# Design review of a minibinder against a protein tyrosine phosphatase

Target, a protein tyrosine phosphatase: MFDSILVVCVGNICRSPTGERLLKQVLPAKKVASAGVGALVGKPADAMATDVANKHDLSLEGHVAQQLTSALCRQYDLILVMEKEHIEAVCRIAPEVRGKTMLFGRWLEQQEIADPYRKSREAFEFVYSQLEQSAQKWVQVLSR

Starting binder: DEIREDFTYEEVLEFLFRRALRYFARRPGLSAAEVDSLAKSVMLDLYYEWPERPLTPLQALRIAERAARAR

Backbone model:
């Protein structure tokens, strides 16, 4: 029923590539991708995000940032965003997907995952930890 | 059609999804895509609220109906 997942942040370089790859790693049979509501189209994942992920044995290699569109939203069963404000941004692009759009941190008490862009390595490590914990909860929910 | 105690797990899930689709389709002002999104949100709550496997098809129905009414 939930065979495809789209992970969304703003730029599609810091948070959603990591969330995408974490979900792919633990749900290998599912179609997982990521996009941004204001994407840095064509760019690889952020260098710090990549470095932190590599430390945790997660590759962000090959990531190419893409812009969220209504057509892309319709291709996925579930849309996972980082902040509550992003739900509204997705719905401005594709209002019909509101019911399947929710926080990546939904199962961690609706925890929002803040943008670490241009902040410390510690900020990126904290974001990684939030994404990892959330992804494990999604595995538990979606693997039944 | 009614939920049956001899339904398999997959038959229960298909039945409940179709039922949720019909429930939201009767609500005025919703597009087909909005109906689909809401029905999926109901099914996700069903998956979450029962960390243990469902005991009966009827129990799963009651959870899905409660989730749908909350929307």
């Amino acid at each position: 029923m939930f065979d495809s997942i789209l992970v969304v942040c703003v730029g599609n370089i810091c948070r959603s590539p990591t969330g995408e790859r974490l979900l792919k790693q633990v749900l290998p049979a599912k179609k997982v991708a990521s996009a941004g509501v204001g994407a840095l189209v064509g760019k690889p994942a952020d260098a710090m995000a990549t470095d932190v992920a590599n430390k945790h044995d997660l590759s962000l290699e090959g990531h190419v940032a893409q812009q969220l569109t209504s057509a892309l939203c319709r291709q996925y069963d579930l849309i996972l965003v980082m902040e509550k404000e992003h739900i509204e941004a997705v719905c401005r692009i594709a209002p019909e997907v509101r019911g399947k759009t929710m926080l990546f941190g939904r199962w961690l008490e609706q925890q929002e995952i803040a943008d670490p862009y241009r902040k410390s390595r510690e900020a990126f490590e904290f974001v990684y930890s939030q994404l990892e914990q959330s992804a494990q909860k999604w595995v538990q929910v979606l693997s039944r | 059609d009614e939920i049956r105690e001899d339904f398999t797990y997959e038959e229960v899930l298909e039945f409940l999804f179709r039922r949720a689709l019909r429930y939201f389709a009767r609500r005025p002002g919703l597009s087909a895509a909005e109906v689909d999104s809401l029905a999926k949100s109901v099914m996700l709550d069903l998956y979450y609220e029962w960390p243990e496997r469902p005991l009966t098809p009827l129990q799963a129905l009651r959870i899905a109906e409660r989730a749908a009414r909350a929307r």

All structures and binding outcomes here are computational predictions, and none was measured.

## The edges of the interface

The first candidate carried A33N in the binder's second helix, where alanine lay against target E96. The calculation was indifferent to the mutation. Asparagine met the same glutamate and found no new partner for its amide, and the starting design remained the incumbent.

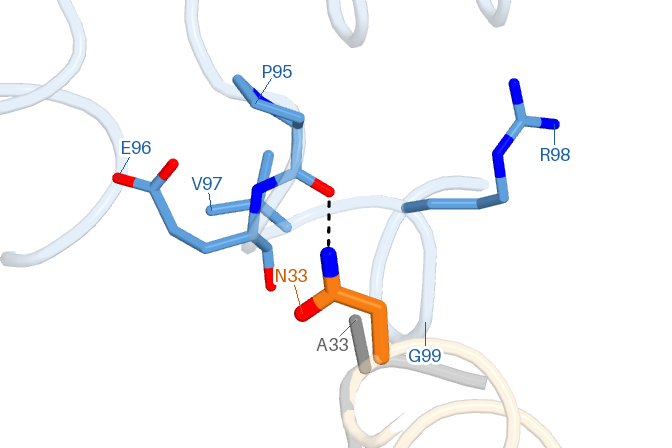
A33N near target E96, with the old side chain in gray, the new one in orange and target residues in blue. In every panel, a dashed line is a polar contact in that particular model; the text counts only contacts that most of the models share.

Y9N, in the binder's first helix, replaced a tyrosine that rested on target R144. The predicted effect was neutral, and tyrosine stayed. This candidate could not be placed reliably on the target, so its contacts offered no explanation.

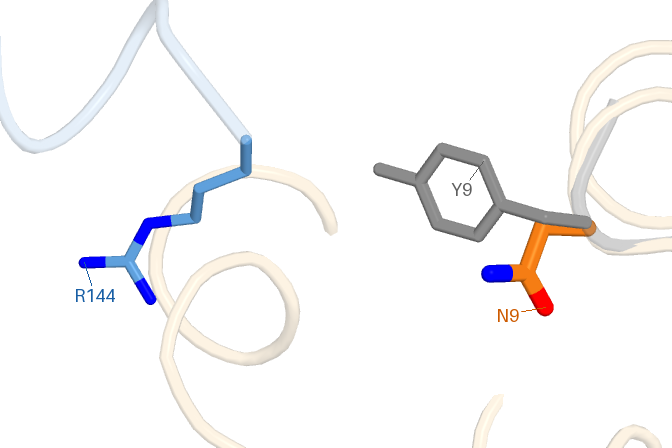
Y9N beside target R144, with the variant laid onto the incumbent's pose.

L38T changed a second-helix leucine that only grazed target G99. It was neither favored nor disfavored, and was set aside. Threonine grazed G99 too, suggesting that neither side chain contributed much to the interface.

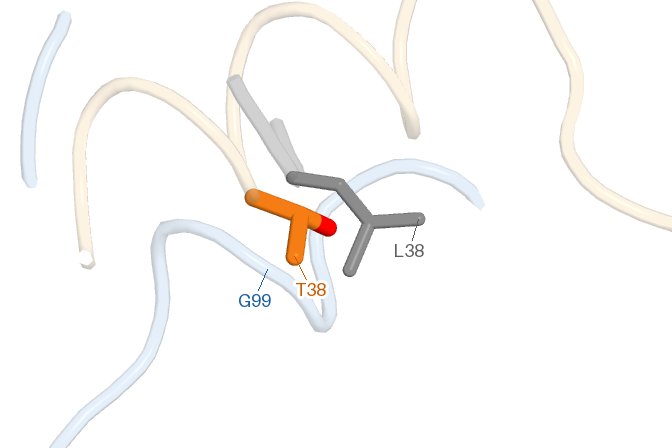
L38T and target G99.

## The central hydrophobic patch

L44I altered a second-helix leucine seated among target F2, M102, W107 and W138. The mutation was predicted to stabilize the complex greatly, and this candidate became the incumbent. Isoleucine kept those partners and also reached target L78. The two isomers are equal in size, but isoleucine branches closer to the backbone, so the gain probably came from a shape better matched to this nonpolar patch.

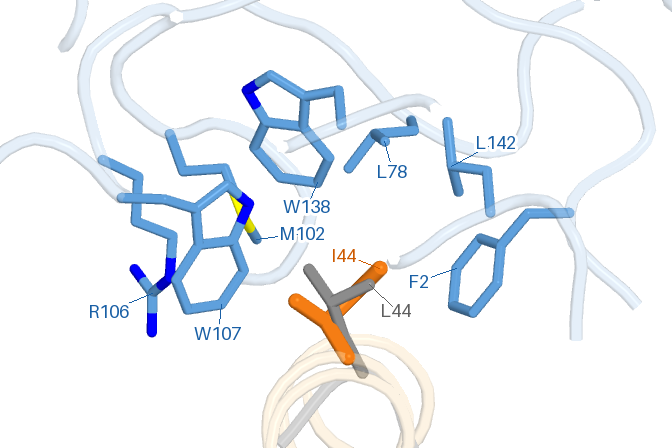
L44I among target F2, L78, M102, W107 and W138.

Next door, M43L replaced a methionine that touched target M1 and F2 in the incumbent. Predicted stability was essentially unchanged, so methionine was retained. Leucine touched only M1, binder I44 lost target L78, and binder R71 no longer sat near the like-charged target R106. Lost packing and relieved repulsion may have offset each other, or these contacts may individually have mattered little.

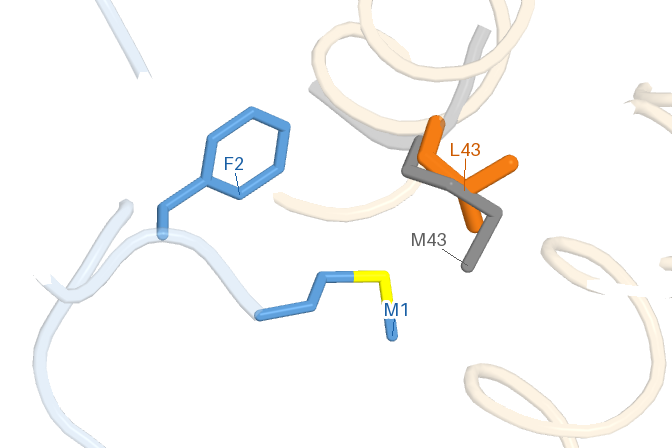
M43L beside target M1 and F2.

## The target loop from E96 to K100

S37T added a methyl group to a second-helix serine that hydrogen-bonded to the backbone of target E96 and fitted against V97, G99 and K100. The calculation strongly disfavored it, and it was dropped. No dependable bound arrangement emerged. A plausible reason was that threonine's branched side chain needed more room than this close approach to the loop allowed.

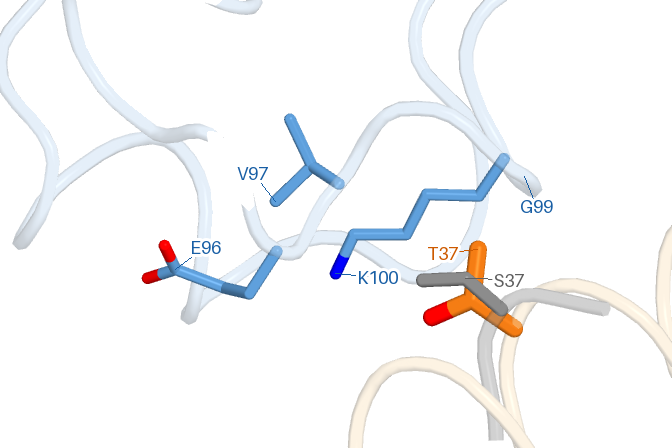
S37T facing target E96, V97, G99 and K100.

S37A removed the hydroxyl through which the same serine bonded to target E96. Its predicted effect was positive, and it joined I44 in the incumbent. Alanine gave up the hydrogen bond but still nestled against target V97, G99 and K100. Taken with threonine, this suggested a tight site where small size counted for more than the bond. Alanine also suits helices and has no polar side-chain group to strip of water.

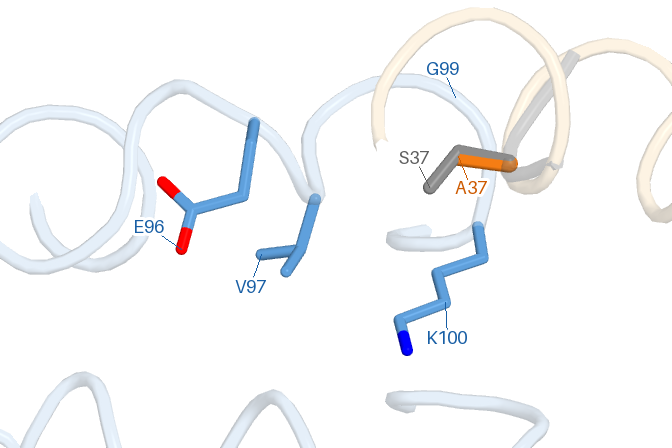
S37A facing target E96, V97, G99 and K100.

## The target's C-terminal end and the adjoining patch

Y48G removed a second-helix aromatic side chain that leaned on target W107 and V141. The calculation favored the mutation, and it was carried forward. Glycine scarcely reached either residue, but contacts shifted elsewhere: binder S41, I44 and P51 gained target G99, R106 and V141, respectively. Target R144 lost a hydrogen bond from binder Y9 and its contact with binder Y47. Removing the bulky ring may have let the helix settle more snugly, outweighing glycine's usual cost to a helix.

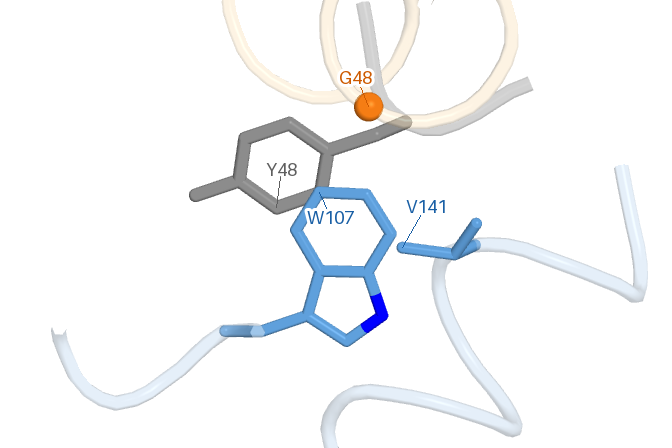
Y48G beside target W107 and V141.

E10K reversed the charge of a first-helix glutamate that had no consistent contact with the target. The prediction hardly moved, and the incumbent stood. Lysine found no lasting partner either, which probably explained why charge made little difference here.

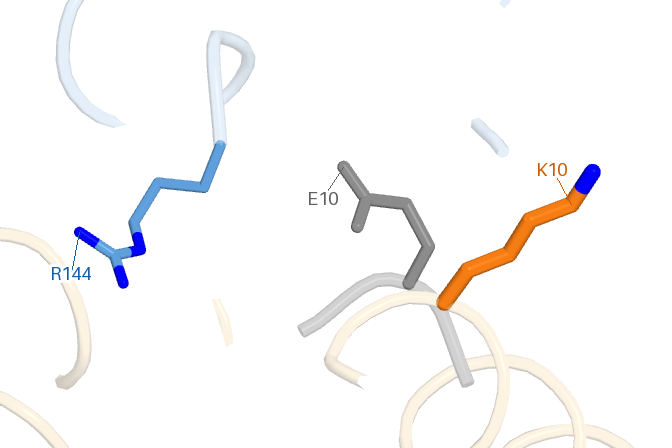
E10K shown with target R144.

Another candidate combined Y9D with I44F. The tyrosine had rested on target R144, and the isoleucine on target F2, L78, M102, R106, W107 and W138. Together the mutations were predicted to destabilize the complex severely, and neither was kept. The pose was too uncertain to interpret. Phenylalanine may have overfilled the central patch, but neither mutation was tried alone, so the aspartate could have shared the blame.

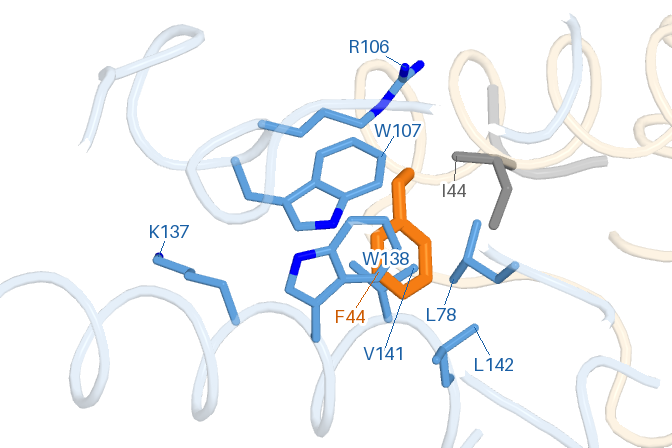
I44F near target L78, W107 and W138, with the variant laid onto the incumbent's pose.

Y9R put a positive charge in place of the tyrosine lying on target R144. The calculation showed no preference, and tyrosine again stayed. Arginine lay along R144 and hydrogen-bonded to its backbone. Since asparagine had also been neutral at binder position 9, contacts with this terminal target residue seemed to carry little weight.

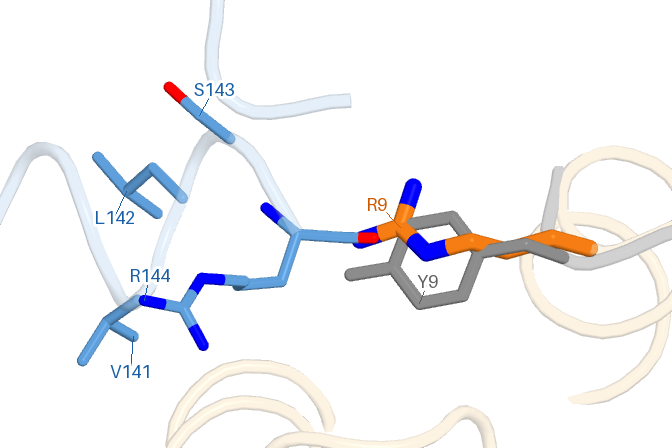
Y9R near target V141, L142, S143 and R144.

Y47M exchanged a second-helix tyrosine that pressed against target F2, V141 and L142. It was predicted to stabilize the complex and entered the incumbent. Methionine touched the same residues, so the contacts alone did not explain the gain. Its flexible, nonpolar chain may have followed this hydrophobic surface better than a rigid ring bearing a hydroxyl.

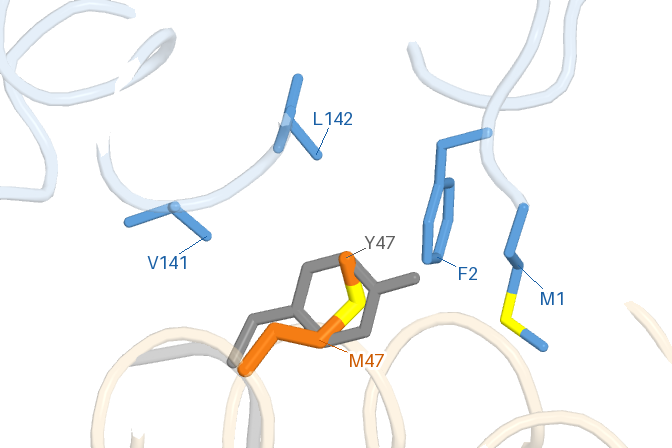
Y47M among target M1, F2, V141 and L142.

## Charged flanks and central packing

E34K and D45Y together replaced two acidic residues of the second helix. The glutamate had touched target E96, while the aspartate formed a salt bridge with target R106. The predicted effect was strongly negative, and the incumbent was kept. No trustworthy pose was obtained. Loss of the salt bridge was a reasonable suspect, although it could not be separated from tyrosine's bulk or the charge reversal at binder position 34.

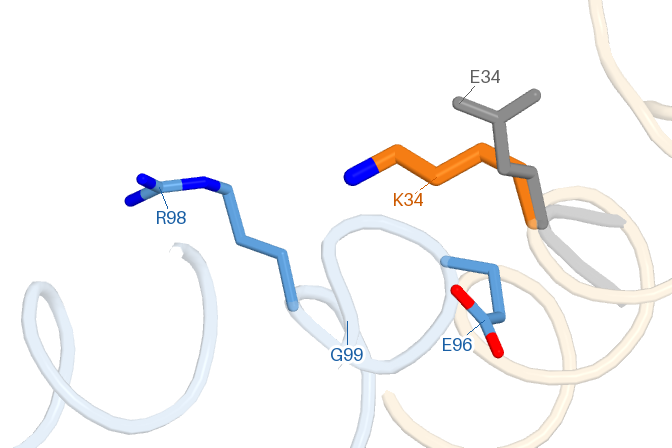
E34K near target E96, R98 and G99, with the variant laid onto the incumbent's pose.

L13A and I44V shortened two side chains: a first-helix leucine that brushed target M1, and the isoleucine that spanned the central patch, including target L78. The pair was disfavored by the calculation and was not adopted. Alanine made no regular target contact, valine kept all of isoleucine's partners except L78, and binder S41 lost target G99. Valine may have underfilled the patch, though the alanine could also have loosened the binder's own fold.

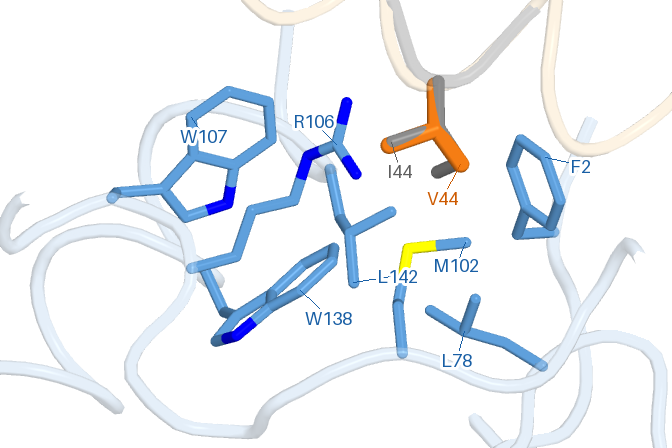
I44V among target F2, L78, M102, W107 and W138.

## The ends of the binder's second helix

A33W placed a large aromatic side chain where alanine touched target E96. The mutation was predicted to leave stability about the same, and the incumbent held. Tryptophan retained E96 and extended to target R74. As with asparagine, the position appeared to accept a larger residue without rewarding it, perhaps because it lay at the exposed rim.

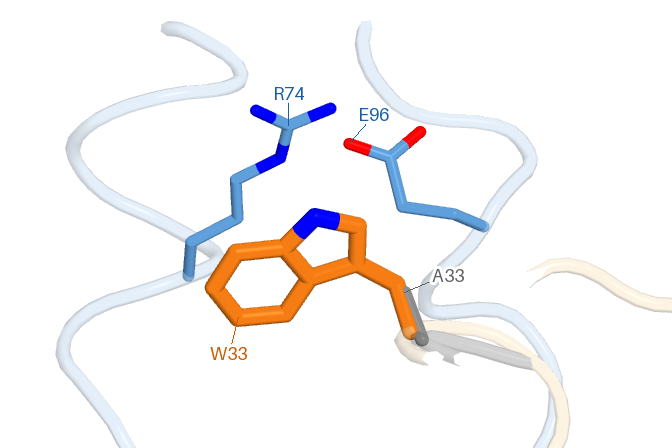
A33W beside target R74 and E96.

A33W was also paired with P51A, changing both the alanine beside target E96 and a proline that touched target Q140 and V141. The calculation favored this candidate, which became the incumbent. Tryptophan again met target R74 and E96, while binder A51 kept only V141. Because A33W alone had been neutral on the same incumbent, the gain pointed to P51A, at least in tryptophan's company. Alanine restores the backbone amide hydrogen that proline lacks and may have eased the end of the helix.

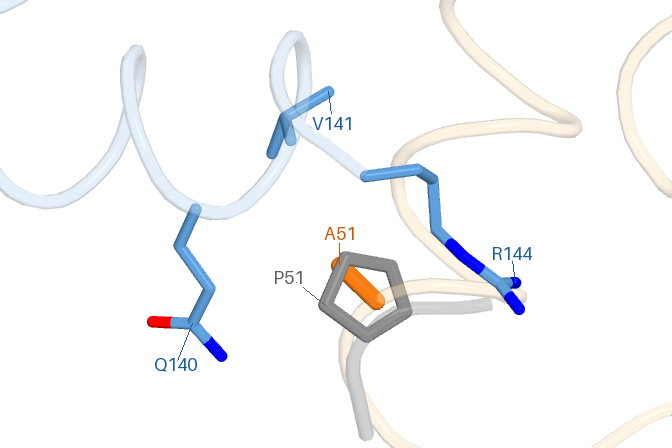
P51A near target Q140, V141 and R144.

## The whole interface

The best design carried A33W, S37A, L44I, Y47M, Y48G and P51A. It was strongly favored over the start, and its interface was modelled with confidence.

Its sequence: DEIREDFTYEEVLEFLFRRALRYFARRPGLSAWEVDALAKSVMIDLMGEWAERPLTPLQALRIAERAARAR

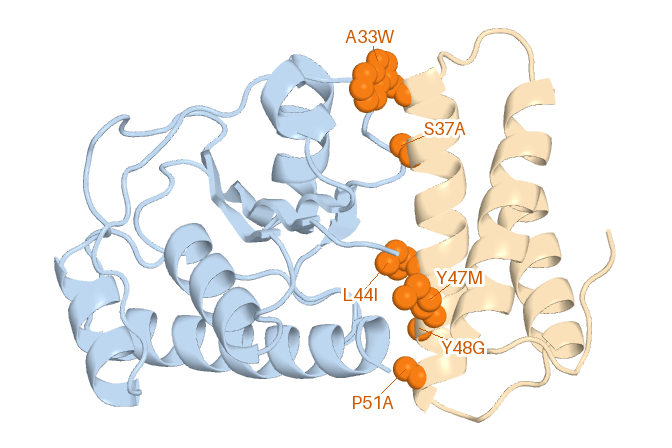
The final complex, with the target in pale blue, the binder in pale orange and side chains that differ from the start as orange spheres.

The predictions favored a binder that engaged this target mainly through its second helix. Isoleucine was preferred at binder position 44, against target F2, L78, M102, W107 and W138, and flexible, nonpolar methionine at 47, against target F2, V141 and L142. Small residues did best around them: alanine at 37 against the target loop, glycine over tyrosine at 48, and alanine over proline at 51. Binder K40 and D45 formed salt bridges with target D77 and R106 and looked worth preserving, though neither was tested alone.

The calculations argued against threonine at binder position 37 and leucine at 44. With less certainty, because the mutations came in pairs, they also argued against phenylalanine or valine at 44 and against replacing the acids at 34 and 45 together. Single mutations at binder positions 9, 10, 33, 38 and 43 made little predicted difference, even when they added a contact.